# Mutations in a minibinder against an AIG2-like protein

The starting design, an 85-residue minibinder, laid its first and fourth helices against a mostly helical patch of its target, a gamma-glutamylcyclotransferase AIG2-like domain-containing protein from Chitinophagaceae. Binding was never measured, and every structure and outcome here is a computed prediction.

Target sequence: MTNLMQPDIYRLFVYGSLRSGFHNSVYNYISRYFVFDGMGTVQGKLFDMGEYPAAIPCTEEYFIIGELYHIAQVEEFGWVMEQLDDYEGLLVEPGGIPLYRRELVNVLFKNTAVTSWMYWYNRPVTNEPRIESGDYVAYKMRIGK

Starting binder sequence: VPSGLTPEARARARRTIRQLRRLRAQGGPAAEAAIRAIAAEVAEDPLLSPEMRRGLALFAEELLRGPADEAFMNLLDHYDELRRQ

Computed backbone of the complex, before any changes:
């Protein structure tokens, strides 16, 4: 009974700037630590904030398309996620609202639900356009960005 | 735990990194002057190891010269090296 305190989840679901389609310097950094498993979906709405996406959880049948990864060496997960949290702006000055928050979600992957970490947008979305496809990479490619 | 990677030193470094990133995003001469002032302060911070001081000083300098994401990635590489020691 005492060994069931907390499940160890070593997966990360990415849908925005961390996806392979952008090939930026931050993706190159995290690719040292993570192994790509495949494409998946998460229930939620996706918005275009201009410079970055906003994923918002929802109860409606809207879905976000993204990439599922797992850590190559589990002992490094804590360190790497701390670095990514700093990049995603989770650690801000007192009184500041972090841009993103990290939560466990169910990812639909190969017709099976798997538990994974994901970054949700943590600020209001007001009048920004919704990305109806749920696919940020395809959306950005279509608009030329 | 390698020298300079204590929880207290890391927390101090993170506060500095966030401050520098915010100033870089603001931009302009006042923000650049503030970045330089912070770099000078960090260089003498007794809570930080010499290696952490160098990493943060280089980060501030690189923010002034080039892309913010490249500067941050170089800092992460520096911290990875420190952790392995």
């Amino acid at each position: 009974m005492t060994n069931l305190m907390q499940p160890d989840i070593y997966r990360l679901f990415v849908y925005g700037s961390l996806r392979s389609g952008f090939h930026n310097s931050v993706y190159n950094y995290i690719s040292r630590y993570f192994v790509f498993d495949g494409m998946g979906t998460v229930q939620g709405k996706l918005f275009d904030m201009g410079e970055y996406p906003a994923a918002i959880p929802c109860t409606e049948e809207y879905f976000i398309i993204g990439e599922l990864y797992h850590i190559a060496q589990v002992e490094e997960f804590g360190w790497v996620m701390e670095q990514l949290d700093d990049y995603e702006g989770l650690l801000v000055e007192p009184g500041g609202i972090p841009l993103y928050r990290r939560e466990l979600v169910n990812v639909l992957f190969k017709n099976t639900a798997v538990t994974s970490w994901m970054y949700w947008y943590n600020r209001p979305v007001t009048n920004e356009p919704r990305i109806e496809s749920g696919d940020y990479v395809a959306y950005k490619m279509r608009i030329g960005k | 735990v390698p020298s300079g990677l204590t929880p207290e030193a890391r927390a101090r470094a993170r506060r500095t990194i966030r401050q520098l990133r915010r100033l870089r995003a603001q931009g302009g001469p006042a923000a650049e002057a503030a970045i330089r002032a912070i770099a000078a302060e960090v260089a003498e911070d007794p809570l930080l190891s010499p290696e952490m001081r160098r990493g943060l000083a280089l980060f501030a300098e690189e923010l002034l010269r080039g892309p913010a994401d490249e500067a941050f990635m170089n800092l992460l590489d520096h911290y990875d090296e420190l952790r392995r020691q």

From helix 1, binder R10, R14, R18 and R21 reached target W79, E82, D86, Y87 and L91. On helix 4, binder F72, M73, L76 and Y79 covered a surface built around target Y29, W79 and Y87. Binder D69 lay against target Y87 at one end of this helix, while binder D77, D80 and R83 made polar contacts toward the other. Each trial mutated the parent sequence, meaning the best design up to that point.

## 1. D80L

The D80L mutation produced weaker predicted binding to the target. Binder D80, on helix 4, had hydrogen-bonded to target Y29, Y33 and W79 and formed a salt bridge with target R32. Leucine can do neither, which probably explains why the variant had no reliable placement. The parent sequence was kept.

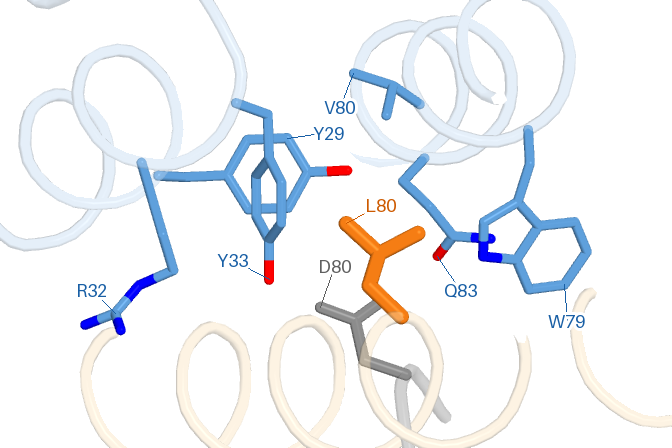
D80L, with the old side chain in gray, the new one in orange, and target Y29, R32, Y33, W79, V80 and Q83 in blue. The close-ups each come from a single predicted structure, whose polar contacts are dashed; the text goes by what most predictions agree on, which may be fewer bonds.

## 2. E70Y

E70Y on the target was modelled as a probable wash. At this helix 4 position, glutamate and tyrosine alike only grazed target S25, so the ring apparently found little to cover. Binder R14 gained a contact with target L91, but the mutation was not retained.

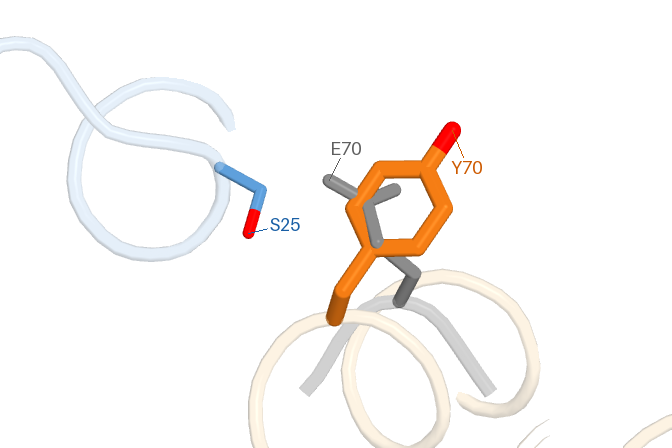
E70Y beside target S25.

## 3. D80F

For the D80F variant, predicted affinity fell relative to the parent sequence. Phenylalanine might seem a match for target Y29, Y33 and W79, but it cannot accept the hydrogen bonds that their side chains had offered the aspartate. The variant's position on the target was uncertain, and D80 stayed.

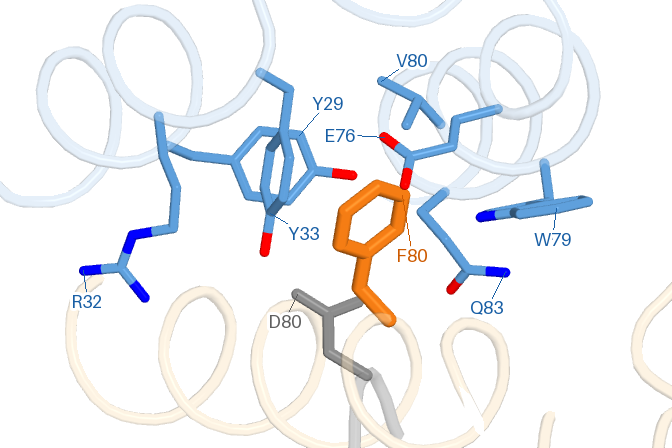
D80F among target Y29, R32, Y33, E76 and W79.

## 4. M73N

M73N was predicted to be a large setback. Binder M73, on helix 4, had rested against target S25 and Y29, and with asparagine no dependable complex emerged. A short, polar amide was presumably a poor substitute for a flexible, nonpolar chain lying against a tyrosine. The methionine was kept.

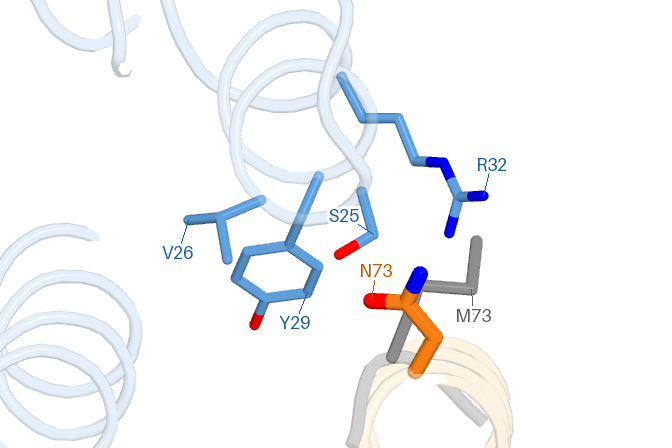
M73N near target S25, V26, Y29 and R32.

## 5. I17S

What I17S produced was tighter predicted binding. Binder I17, on helix 1, had made no consistent contact with the target, and serine merely brushed target D86. Elsewhere, binder R21 gained a salt bridge with target D86 and lost its packing against target Y87, while target Q83 gained packing from binder Y79 and a hydrogen bond from binder D80. The smaller residue may have helped indirectly, by letting its neighbors settle differently. This variant became the parent sequence.

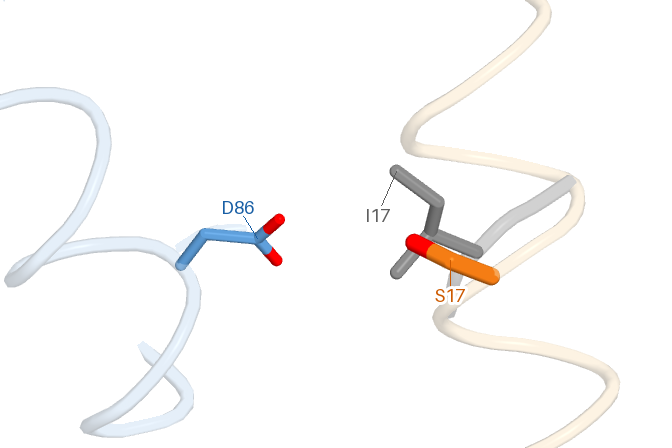
I17S beside target D86.

## 6. D77F

On the target, D77F was computed to be a probable improvement. Binder D77, on helix 4, had formed a salt bridge with target R32, whereas phenylalanine lay against target N28, Y29 and R32. Binder R21 regained its packing on target Y87, and the backbone of binder L76 hydrogen-bonded to target Q83. The broader contact apparently outweighed the loss of salt bridges, including those from binder R21 to target D86 and from binder D80 to target R32. D77F joined I17S in the parent sequence.

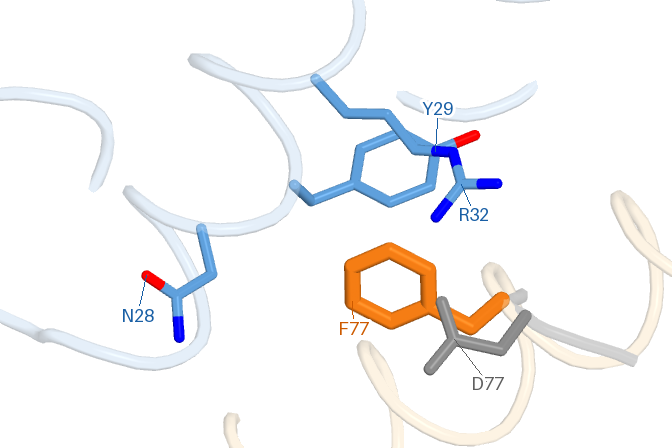
D77F with target N28, Y29 and R32.

## 7. T16I

For the T16I variant, predicted affinity stayed level with that of the parent sequence. Neither residue at this helix 1 position engaged the target consistently, which fits the lack of effect. Binder E70 lost a contact with target S25 at no evident cost. The mutation was set aside.

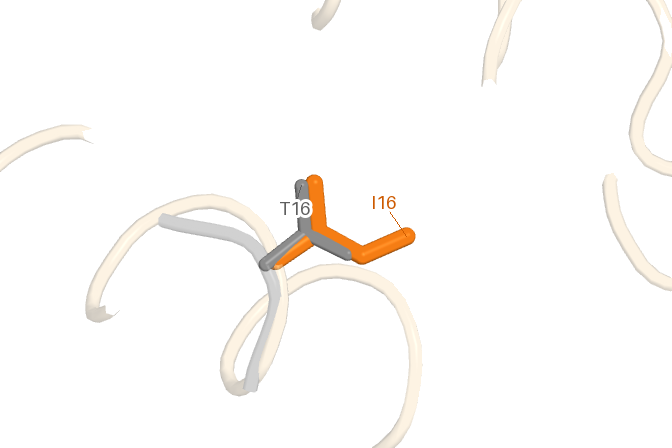
T16I, with no target residue near enough to be drawn.

## 8. Y79N

Y79N was likely a severe setback, according to the prediction. Binder Y79, on helix 4, had leaned on target W79 and Q83, and the variant could not be placed with confidence. Asparagine probably offered too little nonpolar surface to cover the tryptophan. The tyrosine remained.

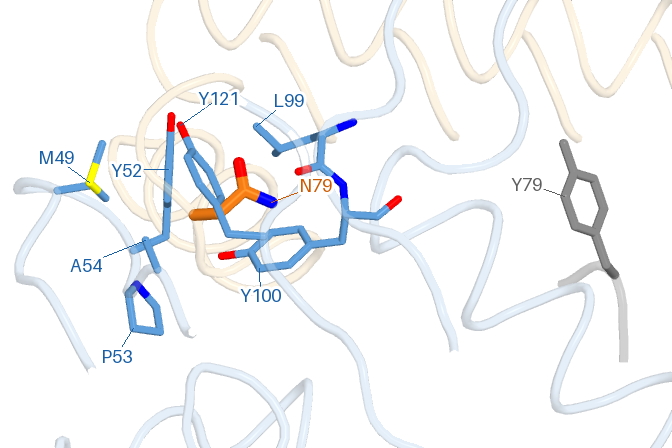
Y79N, with the variant laid onto the parent's pose and target M49, Y52, P53, A54, L99, Y100 and Y121 drawn.

## 9. L76W

The L76W mutation produced far weaker predicted binding. Binder L76, in the middle of helix 4, had packed against target Y29 and Q83. Tryptophan also reached target L84 and Y87, and binder R18 gained a salt bridge with target D86. However, the backbone hydrogen bond to target Q83 disappeared, and binder E70, F72 and Y79 lost their packing on target S25, D86 and Q83, respectively. The bulky ring may have wedged the surfaces apart. Leucine was kept.

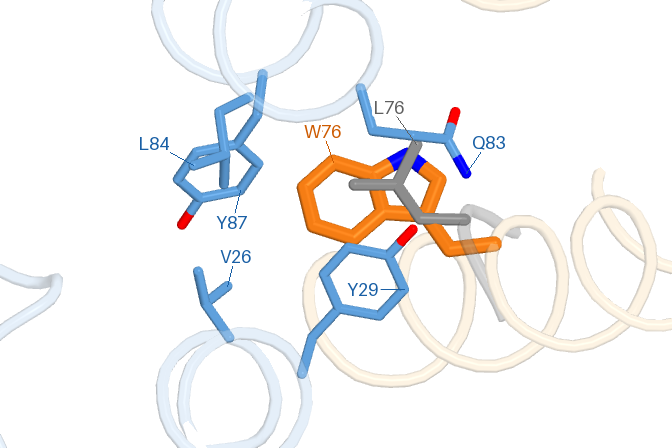
L76W among target V26, Y29, Q83, L84 and Y87.

## 10. E70L

E70L on the target came out of the prediction as a probable wash. Binder E70 had rested on target S25, which leucine only skimmed, and binder D80 recovered its salt bridge with target R32. Together with E70Y, this suggested a tolerant position at the rim of the interface. The parent sequence was unchanged.

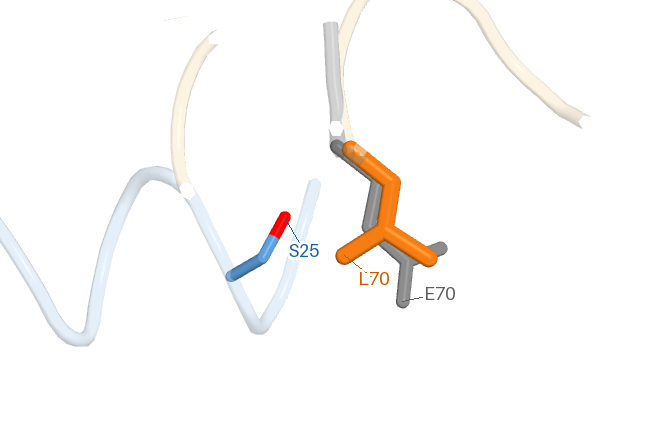
E70L beside target S25.

## 11. D69L

For the D69L variant, computed affinity fell far below that of the parent sequence. Binder D69, on helix 4, had hydrogen-bonded to target H23 and Y87, whereas leucine simply packed against target V26 and Y87. Binder R21 lost its hold on target Y87, as did binder E70 on target S25. New salt bridges from binder D80 and E81 to target R32 did not compensate, suggesting that the polar network around target Y87 mattered more. D69 stayed.

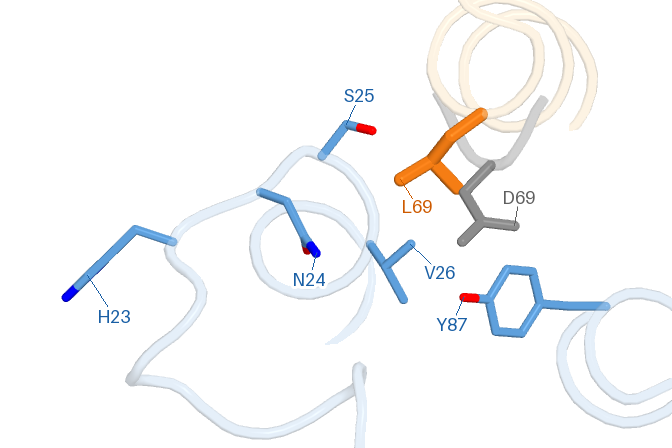
D69L near target H23, N24, S25, V26 and Y87.

## 12. R14H

R14H was predicted to be a setback. Binder R14, on helix 1, had formed salt bridges with target E82 and D86. Histidine hydrogen-bonded to target D86 and touched target L91, but no longer reached E82. Shorter and mostly uncharged, it was probably less suited to this acidic patch, and it was not adopted.

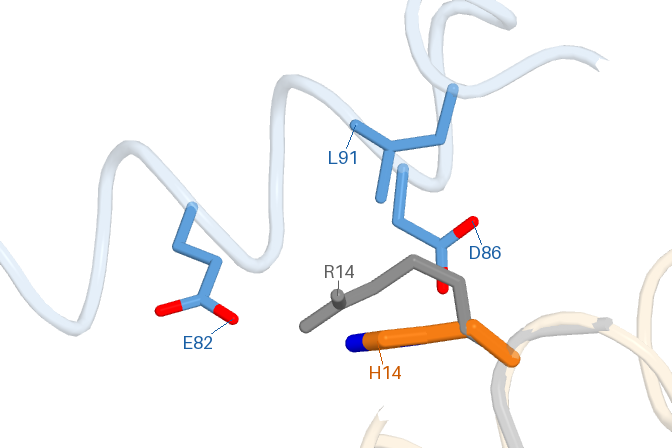
R14H with target E82, D86 and L91.

## 13. D80N

What D80N produced was much weaker modelled binding. Binder D80 had hydrogen-bonded to target Y29, Y33, W79 and Q83, and the variant found no convincing placement. Asparagine preserves the size of aspartate but removes the charge and turns an acceptor into a donor. Taken with D80L and D80F, this implied a need for the carboxylate itself, which was retained.

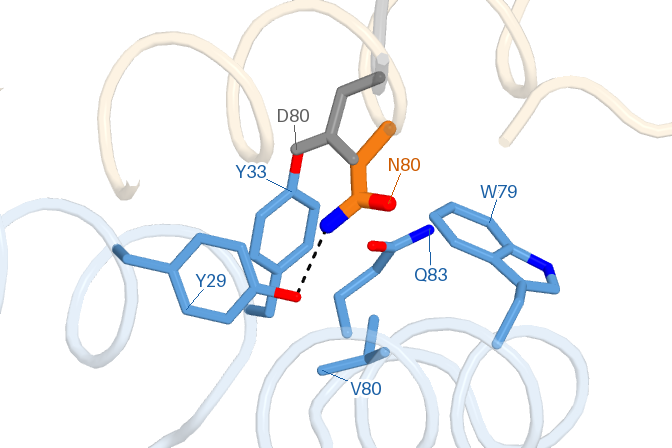
D80N among target Y29, Y33, W79, V80 and Q83.

## 14. R15Q

Against the target, R15Q was modelled as probably neutral. Binder R15, on helix 1, had touched E93 in a target loop, while glutamine made no lasting contact. That peripheral interaction seemed to contribute little, and the parent sequence stood.

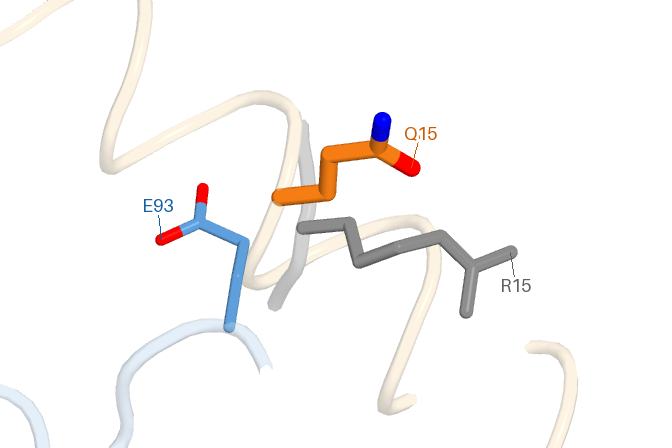
R15Q beside target E93.

## 15. R10L

For the R10L variant, predicted affinity rose relative to the parent sequence. Binder R10, on helix 1, had packed against target W79 and formed a salt bridge with target E82. Leucine kept only the packing, so the contacts alone did not explain the gain. A compact nonpolar side chain may suit the tryptophan better than a flexible, charged one. R10L was carried forward with I17S and D77F.

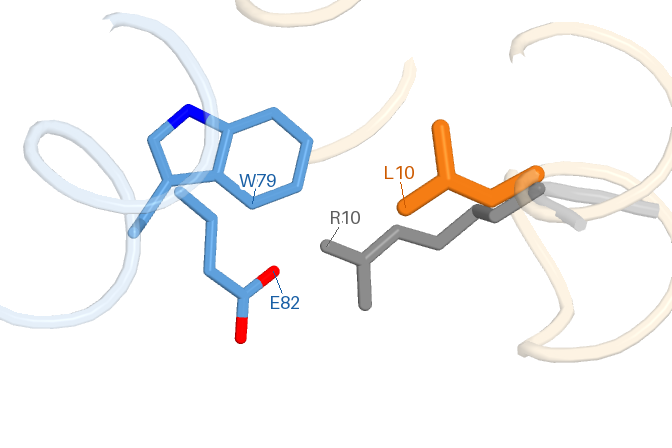
R10L with target W79 and E82.

## 16. Y79I

Y79I was likely a wash in predicted binding. Isoleucine preserved the tyrosine's contact with target W79 but not with Q83. Binder R14 let go of target D86, while binder R21 gained a salt bridge to it and lost a hydrogen bond to the backbone of target Y87. The contrast with Y79N suggested that nonpolar bulk mattered here more than an aromatic ring. The mutation was not kept.

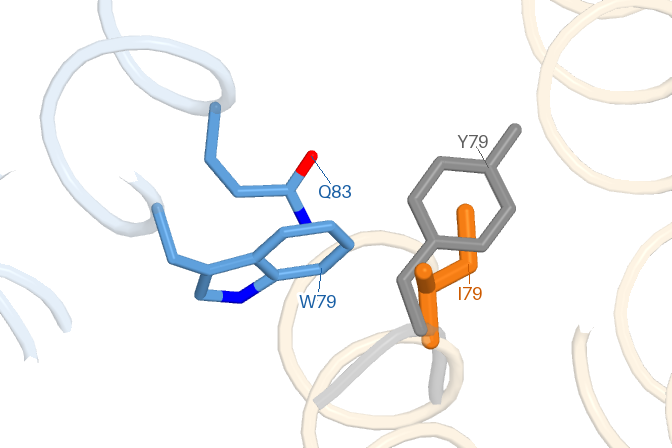
Y79I with target W79 and Q83.

## 17. R83V

The R83V mutation left predicted binding essentially unaltered. At this helix 4 position, arginine and valine both lay against target W79, so the positive charge appeared dispensable. The parent sequence was retained.

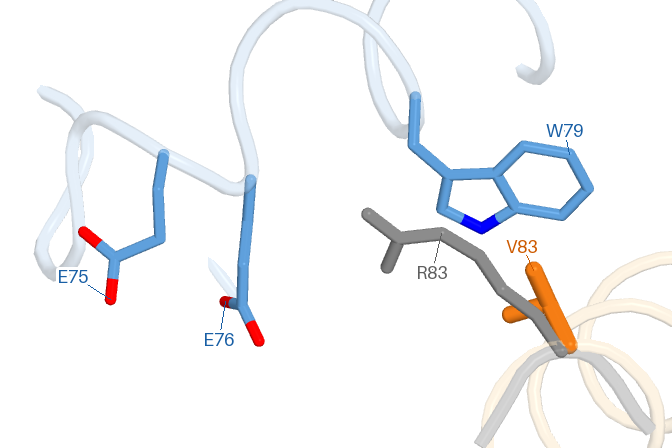
R83V near target E75, E76 and W79.

## The final design and the target's preferences

The best design combined R10L, I17S and D77F. It was predicted to bind far better than the starting design, and its interface was modelled with confidence.

Final binder sequence: VPSGLTPEALARARRTSRQLRRLRAQGGPAAEAAIRAIAAEVAEDPLLSPEMRRGLALFAEELLRGPADEAFMNLLFHYDELRRQ

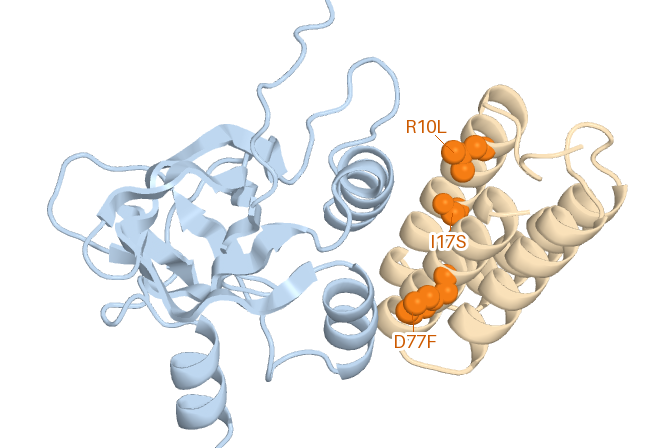
The final complex, with the target in pale blue, the binder in pale orange, and the side chains changed by R10L, I17S and D77F as orange spheres.

On helix 4, the predictions favor a nonpolar strip with an aspartate at each end. Binder D69 hydrogen-bonded to target H23 and Y87, and binder D80 to target Y29, Y33, W79 and Q83. Between them, the favored side chains are methionine at 73, leucine at 76 and phenylalanine at 77, all against target Y29, with tyrosine or isoleucine at 79 against target W79.

On helix 1, they favor leucine at 10 beside target W79, arginine at 14 for target E82 and D86, and a small serine over isoleucine at 17. Binder R18, R21 and F72 also contacted the target but were not varied. Positions 15, 16, 70 and 83 tolerated the mutations tried.

The changes to avoid, on these predictions, are removing the carboxylate at binder position 69 or 80, placing a short polar residue at 73 or 79, crowding position 76 with tryptophan, and giving up the reach and charge of arginine at 14.